Designing an antibody against a YgiT-type zinc finger protein

This site on a YgiT-type zinc finger domain-containing protein from Campylobacterota mixes acidic side chains with hydrophobic patches. A binder has to cover the oily surfaces without leaving nearby carboxylates stripped of water and short of partners. Here the binder is an antibody Fv. All structures and binding changes described are computed predictions, not experimental observations.

Target sequence: MQISMTKCPICNGIKELSSVTFTVDLGTNLIVVRNTPAMVCSSCGEEWINDETSESLEQVVLEAKAKNRMIEVVDFVLENVA

Starting antibody: VH: EVQLVESGGGLVQPGGSLRLSCAASGFLLIFRDIHWVRQAPGKGLEWVAAIHPIFGVTYYADSVKGRFTISADTSKNTAYLQMNSLRAEDTAVYYCSRLLSSGGFDVWGQGTLVTVSS VL: DIQMTQSPSSLSASVGDRVTITCRASQDIYIDLAWYQQKPGKAPKLLIYSADNLHSGVPSRFSGSRSGTDFTLTISSLQPEDFATYYCQQSLELPYTFGQGTKVEIK

Co-folded model of the target and the binder:
Amino acid sequence: MQISMTKCPICNGIKELSSVTFTVDLGTNLIVVRNTPAMVCSSCGEEWINDETSESLEQVVLEAKAKNRMIEVVDFVLENVA
Amino acid sequence: EVQLVESGGGLVQPGGSLRLSCAASGFLLIFRDIHWVRQAPGKGLEWVAAIHPIFGVTYYADSVKGRFTISADTSKNTAYLQMNSLRAEDTAVYYCSRLLSSGGFDVWGQGTLVTVSS
Amino acid sequence: DIQMTQSPSSLSASVGDRVTITCRASQDIYIDLAWYQQKPGKAPKLLIYSADNLHSGVPSRFSGSRSGTDFTLTISSLQPEDFATYYCQQSLELPYTFGQGTKVEIK
């Protein structure tokens, strides 16, 4: 990994691979997505997700919303990591 | 159709306040970095503020720190820029934009003009 | 803060010309550089990210390159729709900063 991809743009610390939980409140639905892969800065704690992960999160949330459940807790599914 | 739409610009006197809105459609704002970038008439682009979605942590350019507040309402899929103690040098078109993880701003709104004049 | 210096500030060119715009960072920014096109009254449009990656939907006549802290945007054969102002932007660290812009005009 290039040094620029591991550098935190906020504090110049080092980002490390980790897992995070997101809580999404859509007003009518509360969706919790566990085990989302992210880079987390070891110095300031900021969480960074790549575009593919963001798209997957959006899809997971949209699918949960379509099921019309008030509360849903799901695990992140990473469809294609090549 | 991924889209950002700014609103709330207008004419305001120095020392006044104004609140800009940035409505997102086609994606969930909570999972994206949202930034405000401004452009004074006939001038270049200047980064203003950012909100990092996960904790709602905010960052500001030194020129606006203490006067501007970026926020988001995830249930409305909308970001906001509250501008207080406005000065003539804040006169600009204000864009909101989405930042890619690669560091490029890939989606921009059409911009909203803020004019600070006595 | 990282300063981004573009050259030239403006240039005049004809349709079909090869156009080169350069951007220099005040410190090493690795590949964390993007290029934008902006037409009057419009928002900027992303052309290139990560120094040399073409953004989706951008014509292949646009390309980017890097040599150390010097970055180049090249338009291989200028088209009528390419007359615009071009900006570089670093994304290594906050505050993110833009070059002052390069205006490409009809000769």

Residues are numbered sequentially along each chain, not by an antibody scheme. Each mutant is built from and compared with the working design, the best so far, which is initially the starting antibody.

Problem. A mutant has tyrosine in place of heavy-chain Arg32, glutamine in place of heavy-chain His52 and tyrosine in place of light-chain Glu93. On the target, the arginine forms salt bridges with Asp51 and Glu58, the histidine touches Glu47 and Trp48, and the glutamate pairs with Lys7. What happens?

Solution. Predicted binding is essentially unchanged, and the working design stays. The salt bridges go, but heavy-chain Tyr32 hydrogen-bonds to target Glu58, the glutamine keeps a hydrogen bond to the target Glu47 backbone, and light-chain Tyr93 rests against target Pro9 and Asn12. Gains may offset losses.

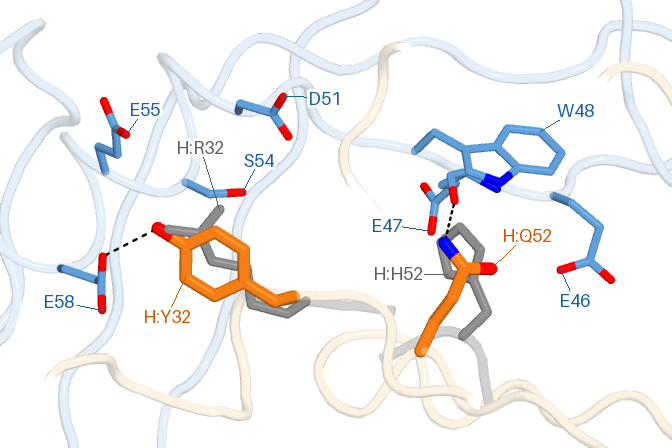
Tyrosine and glutamine in place of heavy-chain Arg32 and His52, near target Glu47, Asp51 and Glu58, with old side chains gray, new ones orange and target residues blue. In every panel, a dashed line is a polar contact in that particular model; the text counts only contacts that most of the models share.

Problem. What follows from methionine in place of heavy-chain Arg32, arginine in place of light-chain Leu92 and glycine in place of light-chain Tyr96? Arg32 pairs with target acids, Leu92 touches target Ser4 and Lys7, and Tyr96 meets target Pro9.

Solution. Predicted binding is greatly reduced. No reliable complex emerges, so contacts cannot explain the loss, and the mutant is dropped.

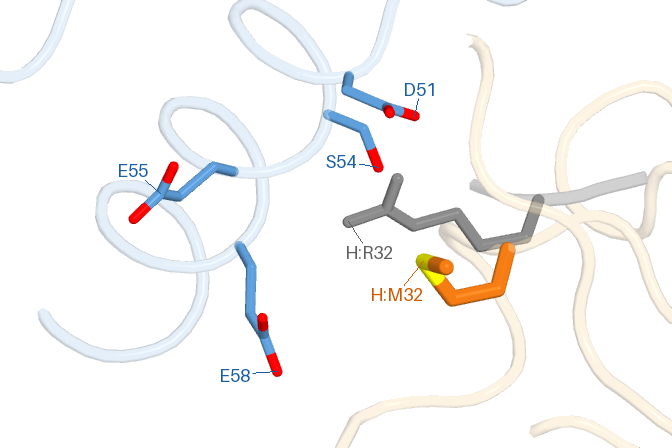
Methionine in place of heavy-chain Arg32, near target Asp51 and Glu58.

Problem. Phenylalanine in place of the salt-bridging heavy-chain Arg32 comes with histidine in place of heavy-chain Tyr59 and glycine in place of light-chain Leu92. The tyrosine contacts target Ile10 and Glu46, the leucine target Ser4 and Lys7. How does this fare?

Solution. The combination is predicted to weaken binding sharply and is discarded. Its placement on the target is uncertain, and no single substitution can be blamed.

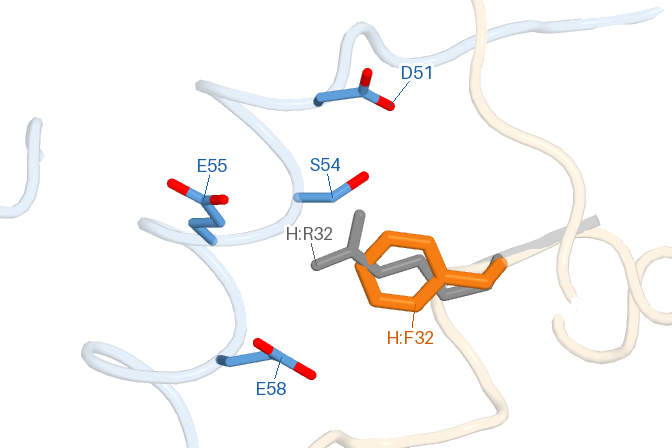
Phenylalanine in place of heavy-chain Arg32, near target Asp51 and Glu58.

Problem. What does arginine in place of heavy-chain His52 do? The histidine lies against target Glu47 and Trp48 and hydrogen-bonds to the Glu47 backbone.

Solution. It is predicted to strengthen binding and enters the working design. Arginine keeps the backbone bond and tryptophan contact while adding a salt bridge to target Glu46. Its reach and dependable positive charge probably suit this acidic strand better than a mostly neutral histidine.

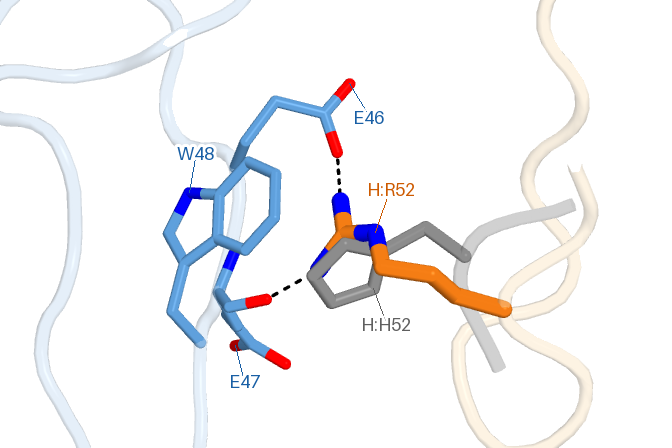
Arginine in place of heavy-chain His52, beside target Glu46, Glu47 and Trp48.

Problem. Consider glycine in place of heavy-chain Arg52, which engages target Glu46, Glu47 and Trp48. What is the effect?

Solution. Predicted binding is reduced, so arginine stays. Glycine only grazes target Glu46, and losing the salt bridge, hydrogen bond and packing is the likely cost.

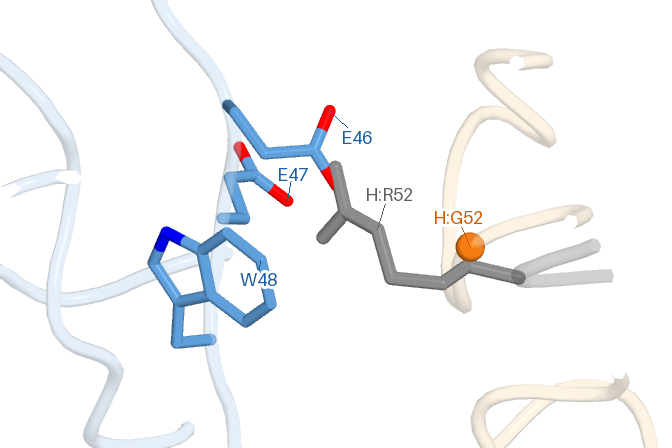
Glycine in place of heavy-chain Arg52, beside target Glu46, Glu47 and Trp48.

Problem. A mutant carries tyrosine in place of heavy-chain Phe31, which sits against target Val24 and the helix residues Ser54, Leu57, Glu58 and Val61. What changes?

Solution. This substitution is predicted to weaken binding and is not kept. Tyrosine makes the same contacts, so they do not explain the result. Its hydroxyl may be costly to bury on this partly hydrophobic patch.

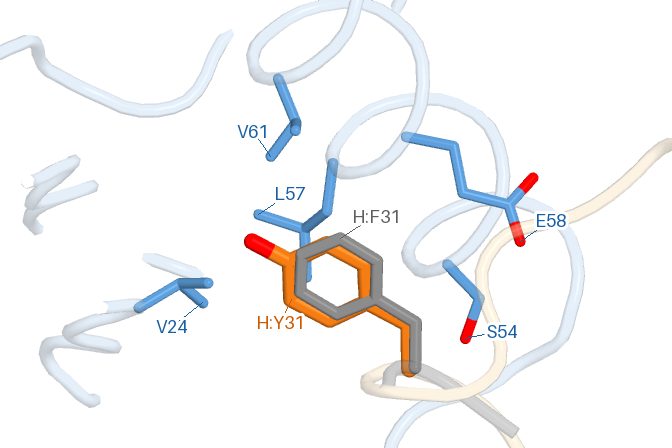
Tyrosine in place of heavy-chain Phe31, near target Val24, Leu57 and Val61.

Problem. What about lysine in place of heavy-chain Arg32, with isoleucine in place of heavy-chain Phe55? The arginine bridges target Asp51 and Glu58, while the phenylalanine covers target Phe22 and Glu47.

Solution. Predicted binding is reduced, and neither is retained. Lysine pairs only with target Asp51, and isoleucine scarcely reaches the ring's former partners. Either loss could matter, since preserving charge or hydrophobicity does not preserve shape.

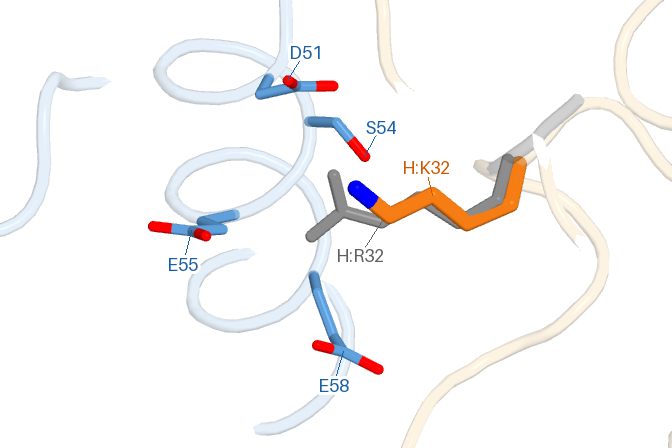
Lysine in place of heavy-chain Arg32, near target Asp51 and Glu58.

Problem. Tyrosine in place of heavy-chain Phe31, on the target helix, now accompanies lysine in place of light-chain Leu94. The leucine touches target Ile10 and shares a backbone hydrogen bond with target Pro9. What results?

Solution. The pair is predicted to weaken binding greatly and is dropped. Tyrosine stays on the helix, but the lysine position loses its backbone bond and packing. Because tyrosine alone costs less, the lysine probably adds to the damage.

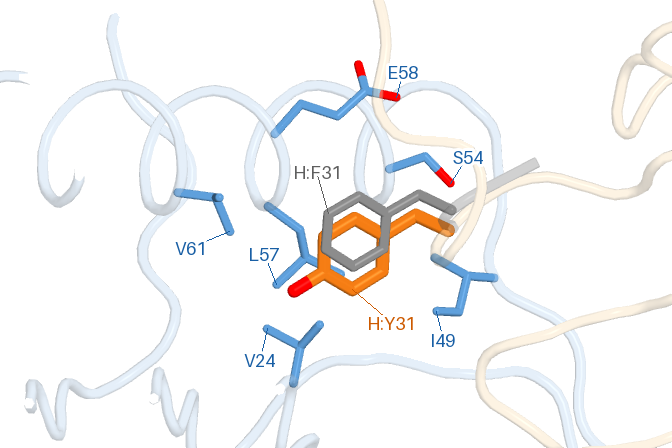
Tyrosine in place of heavy-chain Phe31, near target Val24, Ile49 and Leu57.

Problem. How does aspartate in place of heavy-chain Ser101 perform? The serine touches target Asn50 and hydrogen-bonds to target Asp51.

Solution. Predicted binding is about the same, so serine remains. Aspartate preserves the hydrogen bonds involving backbone and adds packing against target Asp51, perhaps balancing the repulsion between their negative charges.

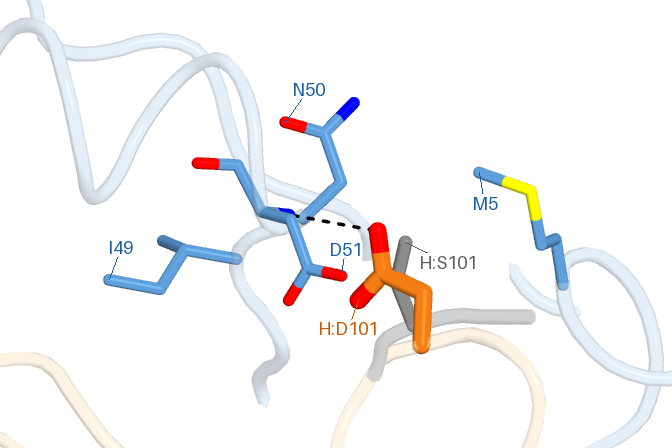
Aspartate in place of heavy-chain Ser101, beside target Asn50 and Asp51.

Problem. Take leucine in place of heavy-chain Arg32 and glutamate in place of heavy-chain Arg52. The first arginine pairs with target Asp51 and Glu58, the second with target Glu46. What is expected?

Solution. Predicted binding is severely reduced, and both arginines stay. The modelled complex is too uncertain to read contacts from, though replacing positive charges with a neutral and a negative side chain plausibly disfavors this acidic surface.

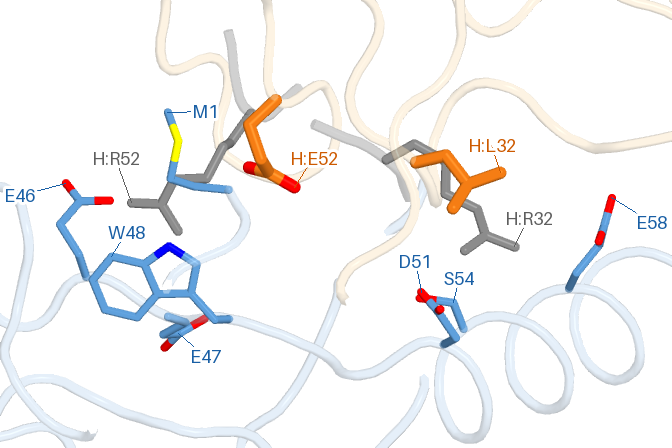
Leucine and glutamate in place of heavy-chain Arg32 and Arg52, near target Glu46, Asp51 and Glu58.

Problem. Asparagine in place of heavy-chain Arg32, the partner of target Asp51 and Glu58, joins arginine in place of heavy-chain Ile54, which touches target Phe22. What happens?

Solution. Together they are predicted to weaken binding and are set aside. The new arginine keeps the Phe22 contact and pairs with target Glu47, but asparagine finds no stable partner, and heavy-chain Phe31 loses its backbone bond to target Ser54. The new salt bridge apparently cannot repay the losses along the helix.

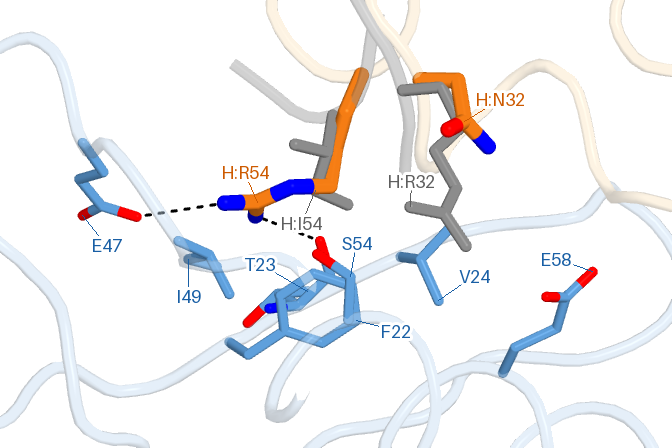
Arginine and asparagine in place of heavy-chain Ile54 and Arg32, near target Phe22, Glu47 and Glu58.

Problem. What comes of leucine in place of heavy-chain Phe27 and valine in place of heavy-chain Ile54? The phenylalanine only brushes target Glu58, and the isoleucine rests on target Phe22.

Solution. Predicted binding is roughly unchanged, and neither is adopted. Each new residue repeats its predecessor's contact, which may explain the tolerance, although heavy-chain Arg32 loses its salt bridge to target Asp51.

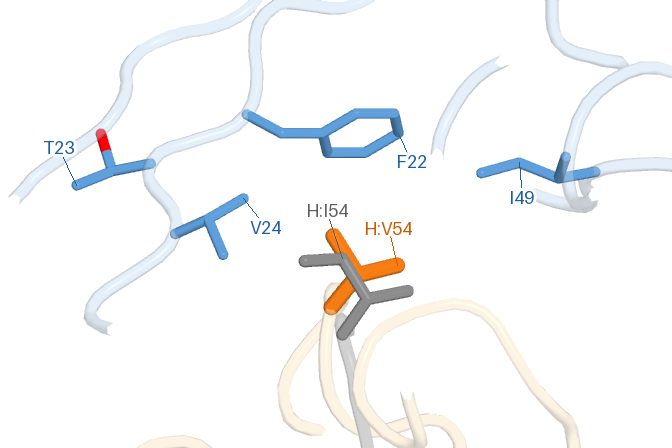
Valine in place of heavy-chain Ile54, near target Phe22 and Val24.

Problem. A mutant has serine in place of heavy-chain Val57 and isoleucine in place of heavy-chain Tyr59. The valine hardly reaches target Glu46, while the tyrosine hydrogen-bonds to it and touches target Ile10. How does it fare?

Solution. Predicted binding is improved, and both join the working design. Serine takes over the hydrogen bond to target Glu46, and isoleucine keeps the packing on Ile10. Light-chain Glu93 also trades target Asn12 for a salt bridge with target Lys7. Dividing tyrosine's polar and nonpolar jobs may give a better fit, but neither substitution is tested alone.

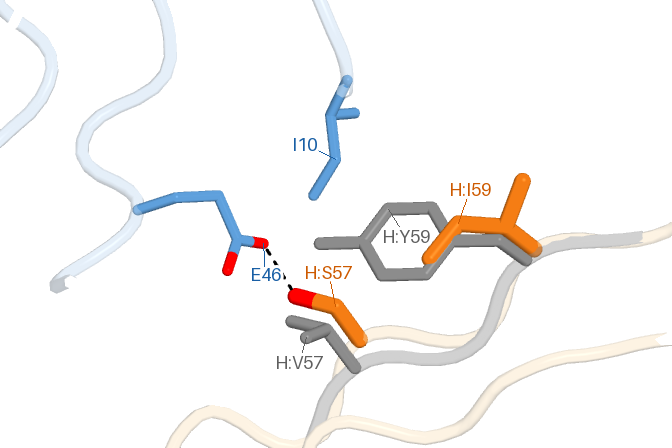
Isoleucine and serine in place of heavy-chain Tyr59 and Val57, beside target Ile10 and Glu46.

Problem. What follows from aspartate in place of heavy-chain Phe31 and tyrosine in place of heavy-chain Asp33? The phenylalanine covers target Val24, Leu57, Glu58 and Val61, whereas Asp33 just skims target Trp48.

Solution. This mutant is predicted to weaken binding greatly and is discarded. Tyrosine gains contacts with target Glu46 and Trp48, but the new aspartate abandons the ring's packing partners and sits near the like charge of target Glu58. That probably outweighs the gains.

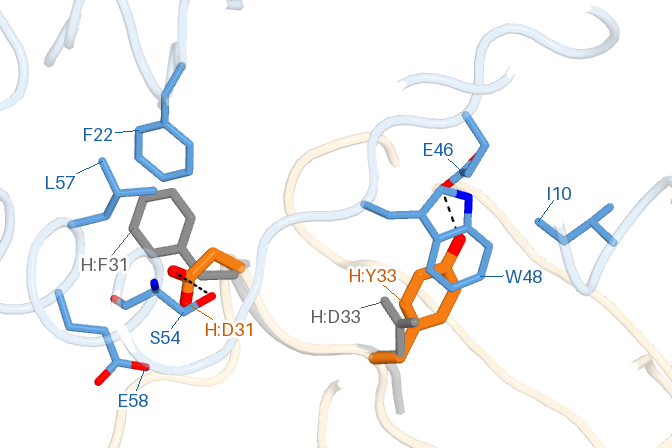
Aspartate and tyrosine in place of heavy-chain Phe31 and Asp33, near target Glu46, Trp48 and Glu58.

Problem. Leucines in place of heavy-chain Phe27 and Arg32 come with isoleucine in place of heavy-chain Leu100. On the target, the phenylalanine brushes Glu58, the arginine bridges Asp51 and Glu58, and the old leucine touches Asp51. What is the effect?

Solution. Predicted binding is reduced, leaving the working design as it is. Heavy-chain Leu27 settles against target Glu58, but heavy-chain Leu32 makes no lasting contact and the isoleucine hardly meets target Asp51. Heavy-chain Phe31 again loses its backbone bond, suggesting a loosened hold on the helix.

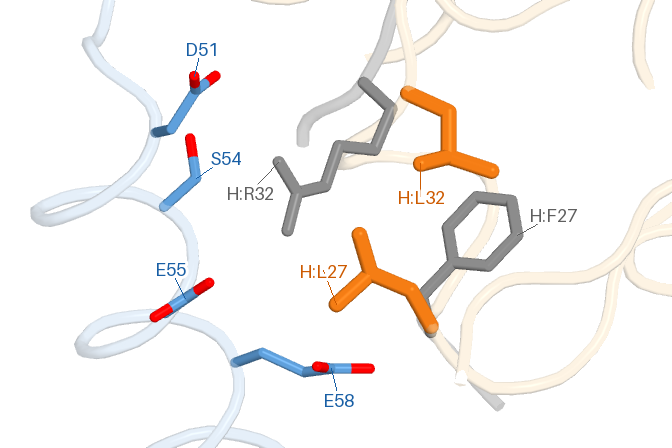
Leucines in place of heavy-chain Arg32 and Phe27, near target Asp51 and Glu58.

Problem. Consider glutamate in place of heavy-chain Asp33, lysine in place of heavy-chain Arg52 and leucine in place of light-chain Glu93. Asp33 skims target Trp48, Arg52 engages target Glu46, Glu47 and Trp48, and Glu93 pairs with target Lys7. What results?

Solution. The set is predicted to strengthen binding, and all three are carried forward. Lysine keeps arginine's interactions and adds packing on target Glu46, while heavy-chain Glu33 remains marginal. Leucine gives up the salt bridge to lie against target Pro9 and Asn12. Heavy-chain Phe31 and Phe55 gain contacts too, so better packing may be responsible, though the credit cannot be divided.

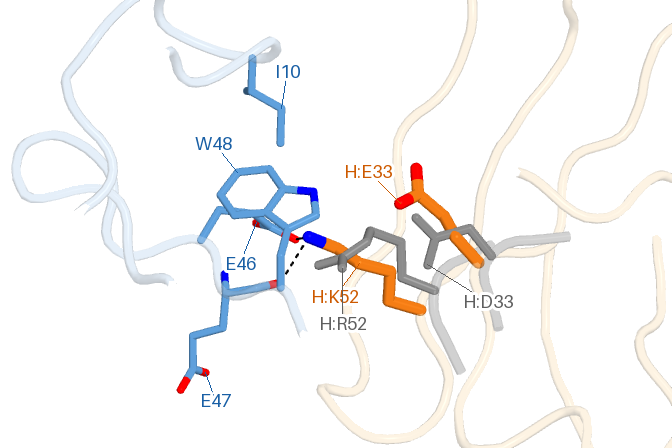
Lysine and glutamate in place of heavy-chain Arg52 and Asp33, beside target Glu46, Glu47 and Trp48.

Problem. What does tyrosine in place of heavy-chain Leu100 do? The leucine now lies just at the edge of target Asp51.

Solution. Predicted binding is practically unchanged, so leucine stays. Tyrosine presses against target Asp51 while light-chain Leu92 loses contact with target Ser4, possibly an even trade.

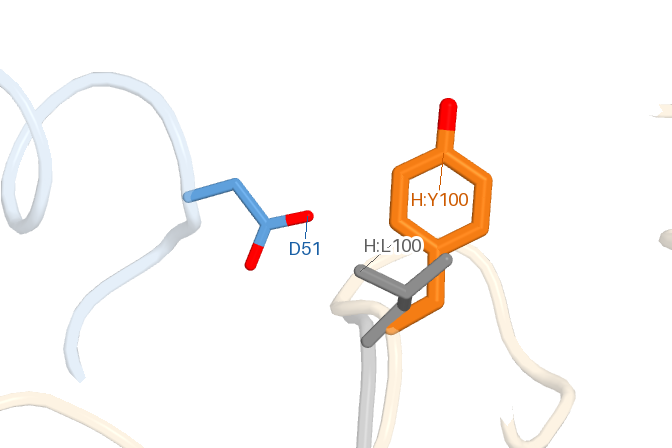
Tyrosine in place of heavy-chain Leu100, beside target Asp51.

Problem. A mutant combines isoleucine in place of heavy-chain Phe31, glutamine in place of heavy-chain Lys52 and glutamate in place of light-chain Leu93. On the target, the phenylalanine spans Val24, Ile49 and the helix, the lysine engages Glu46 through Trp48, and the leucine touches Pro9 and Asn12. What happens?

Solution. Predicted binding is sharply reduced, and the mutant is dropped. Isoleucine misses target Val24, Ile49 and Val61, and glutamine keeps only the bond to the target Glu47 backbone. Glutamate still meets target Pro9 and Asn12, so the heavy-chain losses seem the likelier cause.

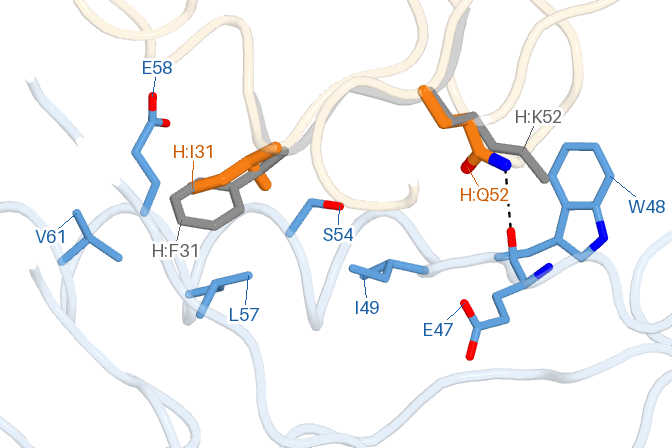
Isoleucine and glutamine in place of heavy-chain Phe31 and Lys52, near target Glu47, Leu57 and Val61.

The best design overall carries heavy-chain Glu33, Lys52, Ser57 and Ile59 with light-chain Leu93. Its predicted binding is greatly improved over the start, and its interface is confidently modelled.

Final antibody: VH: EVQLVESGGGLVQPGGSLRLSCAASGFLLIFREIHWVRQAPGKGLEWVAAIKPIFGSTIYADSVKGRFTISADTSKNTAYLQMNSLRAEDTAVYYCSRLLSSGGFDVWGQGTLVTVSS VL: DIQMTQSPSSLSASVGDRVTITCRASQDIYIDLAWYQQKPGKAPKLLIYSADNLHSGVPSRFSGSRSGTDFTLTISSLQPEDFATYYCQQSLLLPYTFGQGTKVEIK

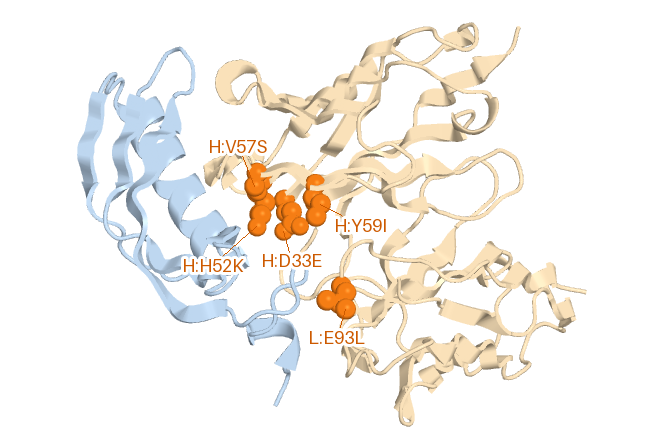
The final complex, with the target pale blue, the binder pale orange and side chains that differ from the start as orange spheres.

Against the target helix, the predictions favor phenylalanine at heavy-chain position 31, where even tyrosine costs something, and arginine at heavy-chain 32 to span target Asp51 and Glu58. That arginine is never replaced alone, and the only mutant to lose it without a predicted penalty has a tyrosine that still hydrogen-bonds to Glu58.

Around target Glu46, they favor a long positive side chain, arginine or lysine, at heavy-chain 52, together with a small hydrogen-bond donor at heavy-chain 57 and a hydrophobic residue at heavy-chain 59 facing target Ile10. Nonpolar side chains at heavy-chain 54 and 55 cover target Phe22, while light-chain Leu93 and Leu94 hold the loop around target Pro9 through packing and a backbone hydrogen bond.

The predictions argue against shrinking or adding polarity to heavy-chain Phe31, leaving heavy-chain 32 without a partner, placing glycine or an acid at heavy-chain 52, and putting lysine at light-chain 94, though several of these warnings rest on combined substitutions.